# Mutating a minibinder against nucleoside 2-deoxyribosyltransferase

The binder covered a patch of loops and adjoining helices on nucleoside 2-deoxyribosyltransferase from Streptosporangiales, a surface that mixes exposed backbone with hydrophobic and charged side chains. All structures were computed, and every effect reflects a predicted assessment of the interface, not a measurement.

Target sequence: MKMGTTERKLFVCYALEGEPLEELQERLELISMGAQDAGFKTYAHIRDAQGWRLNGTPVKEVLEAAFAEIRNADAVLLDLTSSSGRSRRVGLNIEAGYAKALGKPILALWREPDRPNKTTDLADHERSYEHMDQIRRLTGELLSEINVPSVTTV

Starting binder: NELKLISPEAVADGKDIDKSTIKAKLFEVSEDNGYVQLSLEVNGKQRIYGAGESPDLEILEVTDKTITVKLTKEEEGKTYVYVFEFEKN

In silico complex, binder last:
């Protein structure tokens, strides 16, 4: 019985501009399963606030909502996957900088061979993958490397 | 507030391409700033672009009835240009 264990929160940052939504959705599902294996519930704005649809929310409101979720998160995962090699990460970089300023554990996941140097160097831990089926395990491994208060493993 | 697509134009390296697989939706993001977001599906692959954060998506014209946007992207060594006219409501 896991009475007294509080579900931990993982904020997921991702590149959206020009990226295939179906692949992002598949990656997020795998990330979420890996996080759940490690006792974390994921938050991703496009899924959880927008239901995978554009809804016209002003950019300021989107950023403020993300900042609130980051403040409440126990860790932040940067999904640095780029399908084109040219993904812009403006929103991701803003969120990562905010998380860093708050002292949140920052984890990075990127697809070989394209390591994004500056952004990945911000992370406390990183893993790379070649194939989608590795993502669930690697997410769990990244989360196992952080020490989150109030969590007791049985 | 999703706007309805009136007409698409699409070229690759300046030559007309098949438009039958193109689906586009436009959303106004900021009432005061005129920022828009585009959901584009071509051959079943969906992508999202934001005018305020993307140099690839620009607003060409806004009238009382319509918004016209232009998307320019490079894919597989070709330059694609899309011009979409949407109905305002």
């Amino acid at each position: 019985m896991k009475m007294g264990t509080t579900e931990r929160k993982l904020f997921v940052c991702y590149a959206l501009e020009g990226e295939p939504l179906e692949e992002l959705q598949e990656r997020l599902e795998l990330i979420s399963m890996g996080a759940q294996d490690a006792g974390f519930k994921t938050y991703a704005h496009i899924r959880d606030a927008q239901g995978w649809r554009l809804n016209g929310t002003p950019v300021k409101e989107v950023l403020e909502a993300a900042f609130a979720e980051i403040r409440n998160a126990d860790a932040v995962l940067l999904d640095l996957t780029s399908s084109s090699g040219r993904s812009r990460r403006v929103g991701l970089n803003i969120e990562a900088g905010y998380a860093k300023a708050l002292g949140k554990p920052i984890l990075a996941l990127w697809r070989e061979p394209d390591r994004p140097n500056k952004t990945t160097d911000l992370a406390d831990h990183e893993r790379s993958y070649e194939h989608m089926d590795q993502i669930r395990r690697l997410t769990g491994e990244l989360l196992s490397e952080i020490n989150v208060p109030s969590v007791t493993t049985v | 507030n999703e706007l309805k697509l009136i007409s698409p134009e699409a070229v690759a390296d300046g030559k007309d391409i098949d438009k039958s697989t193109i689906k586009a939706k436009l959303f106004e993001v900021s009432e005061d700033n005129g920022y828009v977001q585009l959901s584009l599906e071509v051959n079943g692959k969906q992508r999202i672009y934001g005018a305020g954060e993307s140099p690839d998506l620009e607003i060409l014209e806004v009238t009382d009835k319509t918004i016209t946007v232009k998307l320019t992207k490079e894919e597989e060594g070709k330059t694609y240009v899309y011009v979409f006219e949407f109905e305002k409501n």

At the start, the binder's fourth strand and following loop ran along target residues 16 to 21. Binder Q46 and I48 made backbone hydrogen bonds with target L21 and G18, respectively, while binder F27 and Q37 rested on target L54.

## V to N at position 29, R to K at position 47

This candidate ranked far worse than the start and could not be placed reliably. Binder V29 had grazed target residues 56 to 59, while binder R47 had hydrogen-bonded to the target's G18 backbone and lain along G18, E19 and P20. Lysine keeps the charge without the guanidinium group, but either mutation could have been responsible.

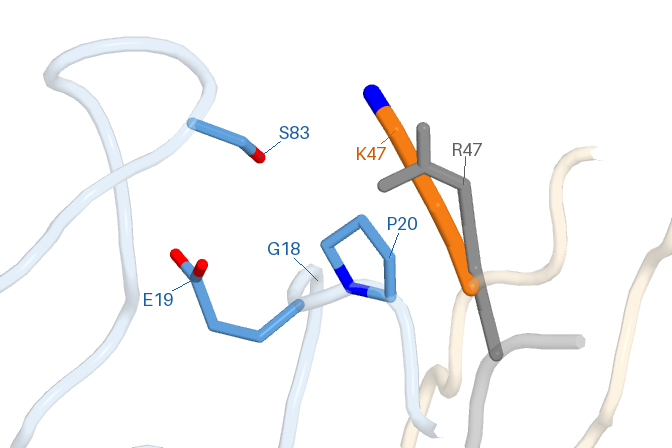
R to K at position 47 beside target G18, E19 and P20, with the old side chain gray, the new one orange and target residues blue. Throughout, dashed lines are the polar contacts of just the one model drawn; the text follows the consensus of the predictions, so the two can differ.

## F to Y at position 27, R to Q at position 47

Predicted affinity fell with this pair, and the binding mode became uncertain. Tyrosine added a hydroxyl to the second-strand ring that had met target L54, while glutamine removed the charge near target E19. Their effects could not be separated.

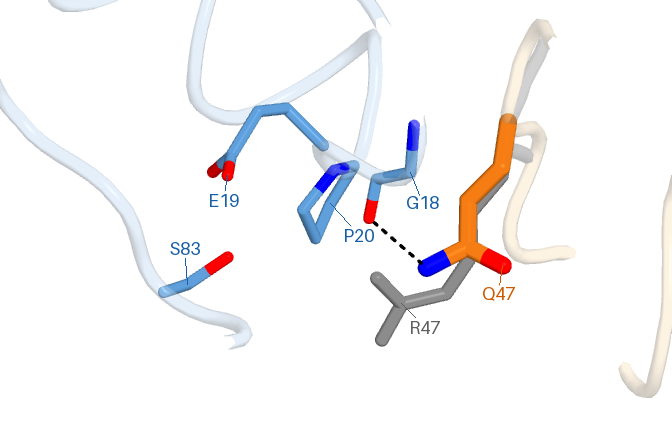
R to Q at position 47 beside target G18, E19 and P20.

## V to I at position 29

Isoleucine left the ranking about the same. It reached from its loop to target G56 and P58, which valine had only brushed, but the closer contact brought no evident benefit. The starting design was kept.

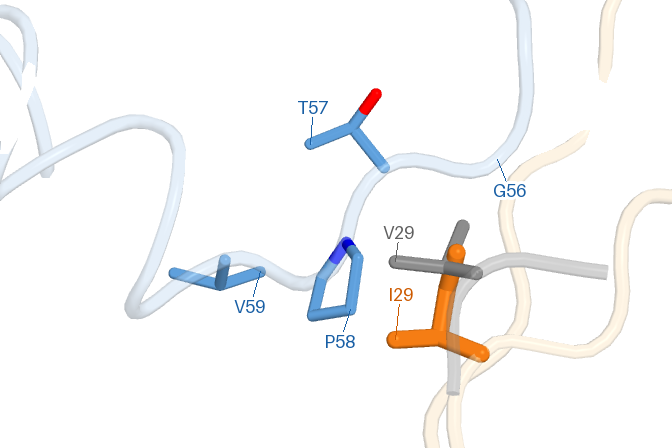
V to I at position 29 with target G56, T57, P58 and V59.

## E to K at position 53

This charge reversal was computed to be unfavorable. The loop glutamate had made glancing contact with target V59 and R88. Lysine may have been repelled by that arginine, though there was no dependable structure to check.

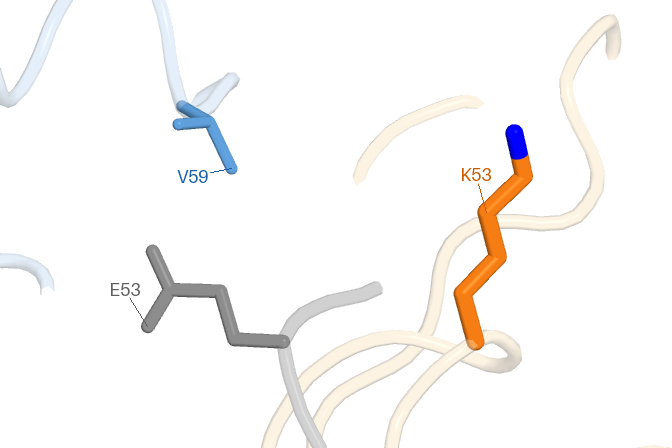
E to K at position 53, laid onto the earlier pose near target V59.

## I to F at position 48

Phenylalanine ranked better, making this the best design so far. It kept isoleucine's contacts with target L16, L21 and L54 and the backbone bond to G18, and also reached target I46 and R53. The larger ring probably filled this mostly hydrophobic recess more completely.

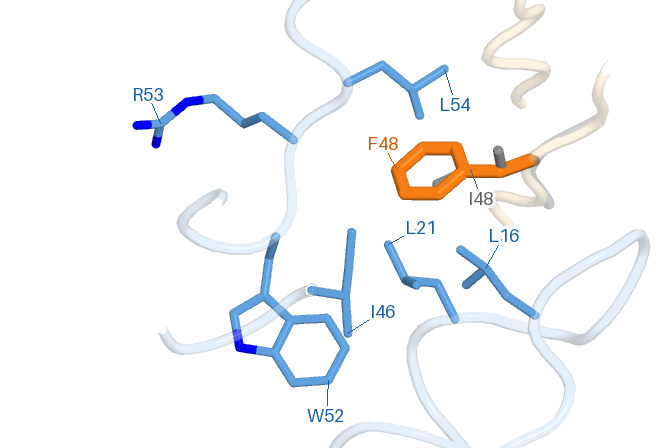
I to F at position 48 among target L16, L21, I46, R53 and L54.

## G to I at position 50

Predicted affinity fell sharply with isoleucine, and no reliable complex emerged. Binder G50, just beyond the fourth strand, had hydrogen-bonded through its backbone to target E17. A branched side chain may have crowded that approach or disfavored the loop's conformation.

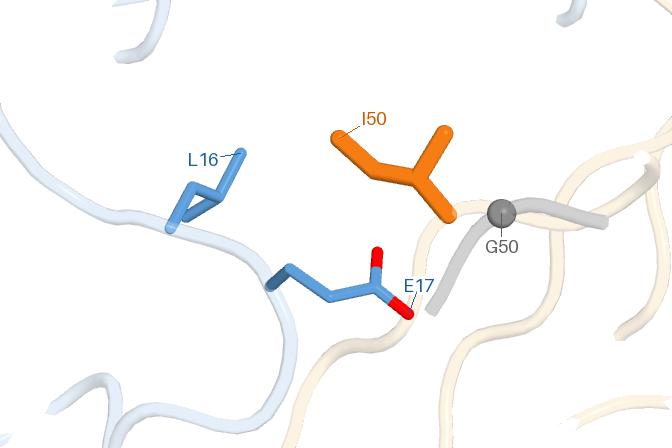
G to I at position 50, laid onto the earlier pose near target L16 and E17.

## E to D at position 28

Shortening this acid made little difference to the ranking, and it was not kept. Both second-strand side chains only skimmed target G56. Nearby, binder F27 gained contact with target G56, while binder V29 lost a contact it had by then formed with target P58.

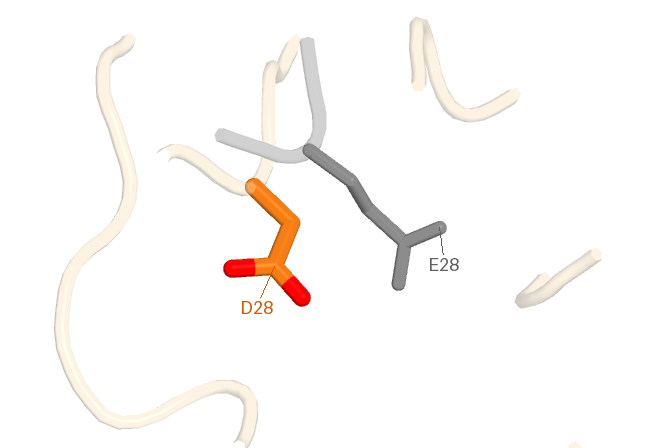
E to D at position 28, with no target residue close enough to draw.

## Y to M at position 49

The methionine candidate ranked far worse and had no convincing placement. Tyrosine had lain against target E17 and G18 from the fourth strand. A flat ring can cover the exposed backbone at a glycine, which a flexible chain probably did less well.

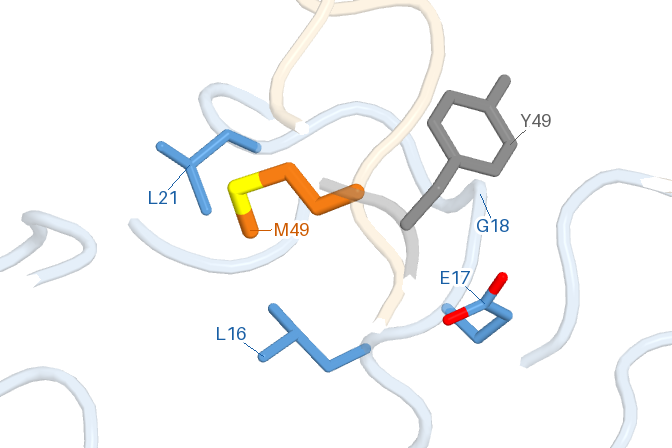
Y to M at position 49, laid onto the earlier pose near target E17 and G18.

## S to R at position 39

Arginine here was expected to reduce affinity. On the third strand, serine had just reached target L54. Arginine made only marginal contact with target L21, W52 and L54, and binder V29 came away from target P58. A bulky charge may have been poorly accommodated beside this hydrophobic patch.

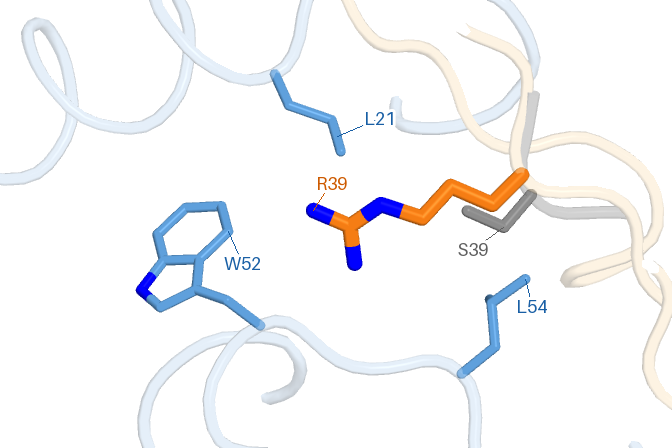
S to R at position 39 with target L21, W52 and L54.

## R to Y at position 47

This single mutation was computed to be strongly unfavorable, leaving the pose unresolved. It isolated the binder's arginine, suggesting that an aromatic ring could not reproduce its hydrogen bond to target G18 or its fit along E19 and P20.

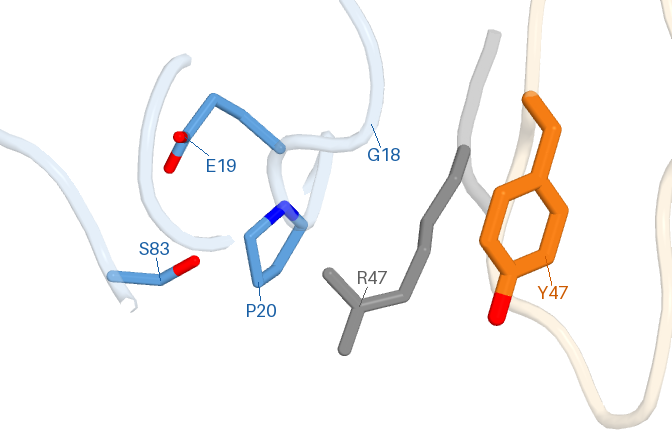
R to Y at position 47, laid onto the earlier pose near target G18, E19 and P20.

## F to L at position 48, E to Q at position 74

Together these ranked worse than the best design so far. Leucine retained the contacts that isoleucine had made but gave up target I46 and R53. On the sixth strand, glutamine lost the glutamate's salt bridge to target R86, and binder V29 also left target P58. Reduced packing and lost charge pairing were both plausible causes.

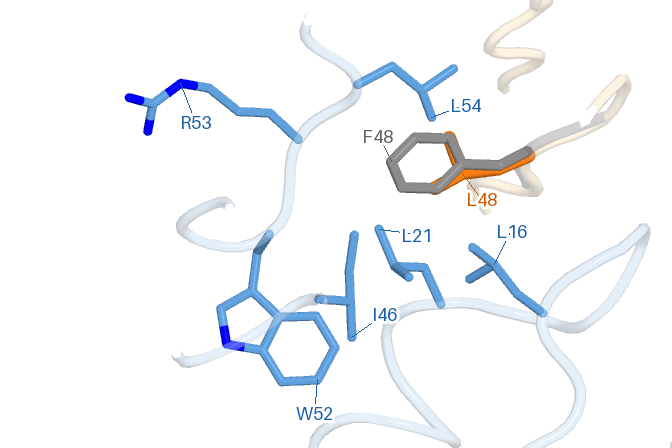
F to L at position 48 among target L16, L21, I46, R53 and L54.

## L to F at position 38, R to N at position 47

Predicted affinity fell steeply for this pair, with no trustworthy pose. Binder L38, on the third strand, had scarcely met target L54. Asparagine was probably too short to follow arginine along target G18 to P20, although the added phenylalanine could also have contributed.

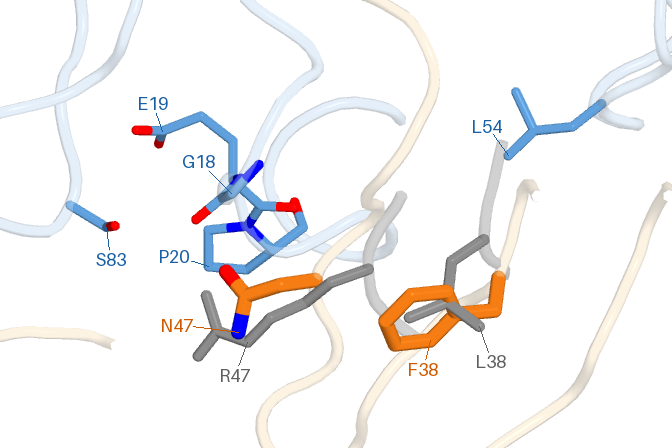
R to N at position 47 and L to F at position 38, with target G18, E19, P20 and L54.

## A to V at position 51

Valine was expected to enhance affinity and was carried forward alongside binder F48. Alanine had made no consistent contact, whereas valine sat against target L16 and E17 and formed a backbone hydrogen bond to E17. Its modest extra bulk may have helped seat the loop. Elsewhere, binder Q37 gained packing and a hydrogen bond at the target's G56 backbone, while binder E31 approached the like-charged target E61.

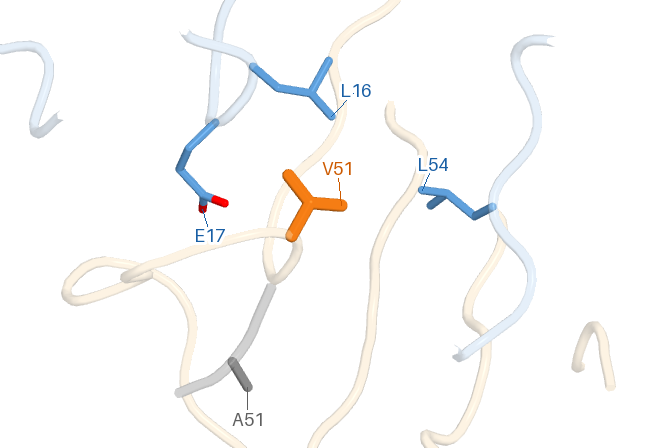
A to V at position 51 near target L16, E17 and L54, with the old binder laid onto the new pose.

## V to N at position 29, G to K at position 52

This candidate ranked far worse, and its position on the target was uncertain. Binder V29 had rested on target P58, and the backbone of binder G52 had bonded to target E17. Either the polar replacement for valine or the loss of glycine's flexibility could have been costly.

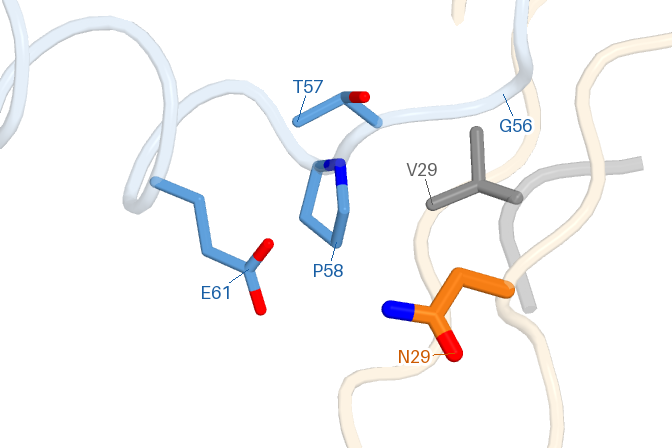
V to N at position 29, laid onto the earlier pose near target G56, T57 and P58.

## E to L at position 53

Predicted affinity was essentially unchanged with leucine, which was not retained. Like glutamate in the best design so far, it contacted target V90. Binder F27 picked up target N55, and binder E31 was no longer close to target E61, without net benefit.

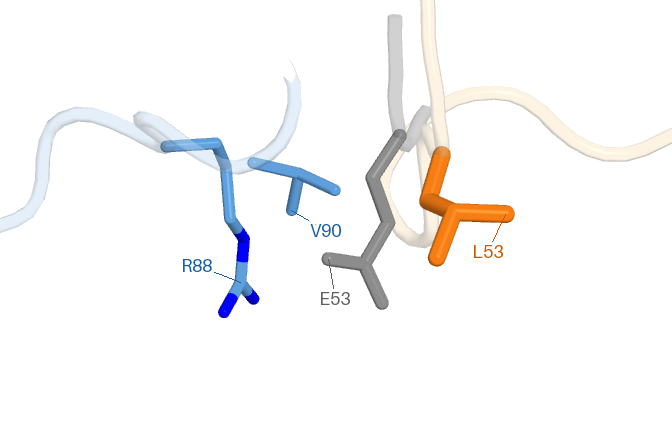
E to L at position 53 with target R88 and V90.

## E to W at position 53, P to T at position 55

Predicted affinity rose, and both mutations were carried forward. Where glutamate had met only target V90, tryptophan spread across the target's helical residues V59, K60, L63, V90 and I94. Threonine exchanged proline's contact with target R88 for a hydrogen bond to target E17, as binder S54 lost its own bond to that residue. The broad indole plausibly suited this largely nonpolar surface better than leucine or lysine, but neither mutation was tested alone.

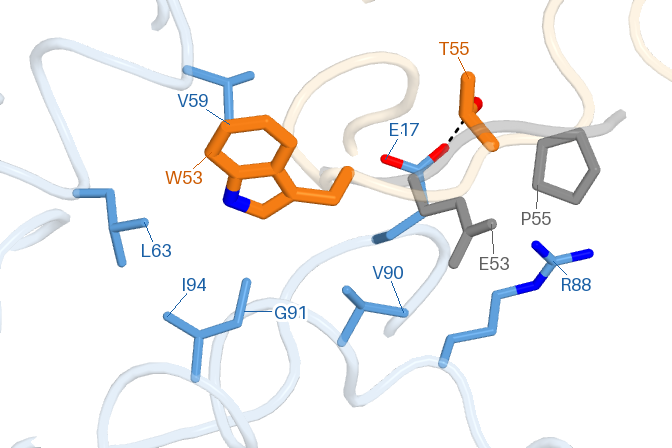
E to W at position 53 and P to T at position 55, with target E17, V59, L63, R88, V90 and I94.

## V to S at position 29

Serine was computed to be highly unfavorable and gave no well-defined complex. Valine's methyl groups had offered target P58 a nonpolar partner, which serine could hardly supply. That contact alone did not explain the size of the effect, since an earlier candidate had lost it at no evident cost.

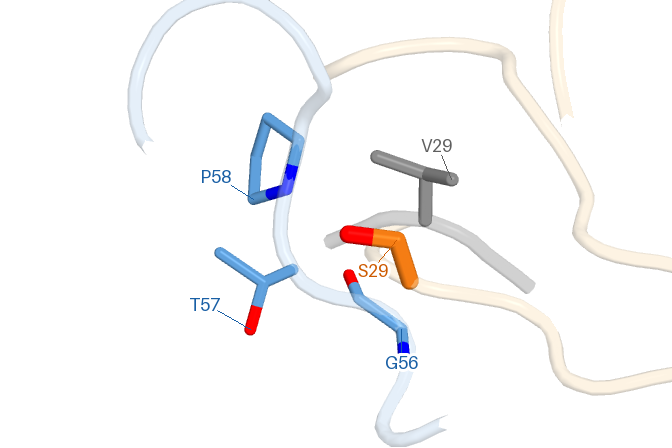
V to S at position 29, laid onto the earlier pose near target G56, T57 and P58.

## V to T at position 29

Threonine ranked about level with valine, which stayed in place. It preserved the contact with target P58 despite its hydroxyl. Valine, isoleucine and threonine all branch at the beta carbon, so shape may have mattered more here than strict hydrophobicity.

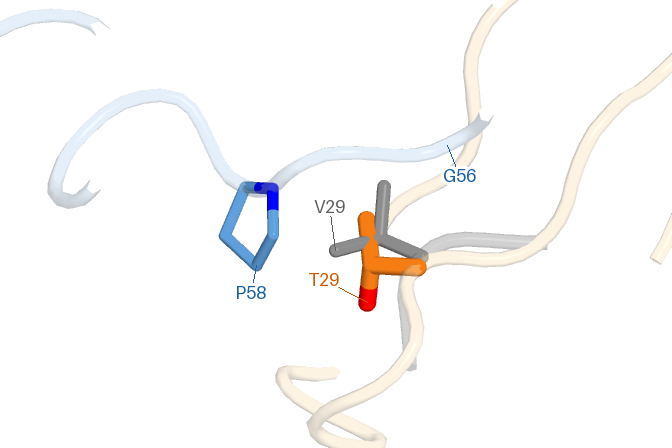
V to T at position 29 with target G56 and P58.

## The final design and the target's preferences

The best design overall ranked far better than the start. It carried I to F at position 48, A to V at position 51, E to W at position 53 and P to T at position 55.

Final binder: NELKLISPEAVADGKDIDKSTIKAKLFEVSEDNGYVQLSLEVNGKQRFYGVGWSTDLEILEVTDKTITVKLTKEEEGKTYVYVFEFEKN

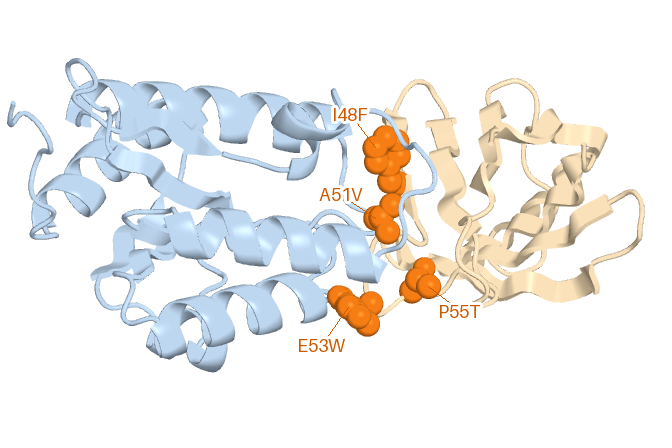
The whole final complex, with the target pale blue, the binder pale orange and side chains that differ from the start as orange spheres.

The predictions favored a binder strand hydrogen-bonded to target G18 and L21, with arginine at position 47, phenylalanine filling the recess at 48 and tyrosine at 49. In the following loop, the backbone of binder G50, V51 and G52, together with T55, hydrogen-bonded to target E17, while binder D56 paired with target R88. Nonpolar coverage came from valine at 51 and tryptophan at 53, the latter assessed only together with threonine at 55. Across the interface, binder F27 and Q37 engaged target residues between 54 and 57, and position 29 suited a beta-branched side chain against target P58.

The predictions disfavored isoleucine at binder position 50, methionine at 49, serine at 29, and positive residues at 39 or 53. Every candidate that replaced binder R47 also ranked worse, though only tyrosine was tried there alone.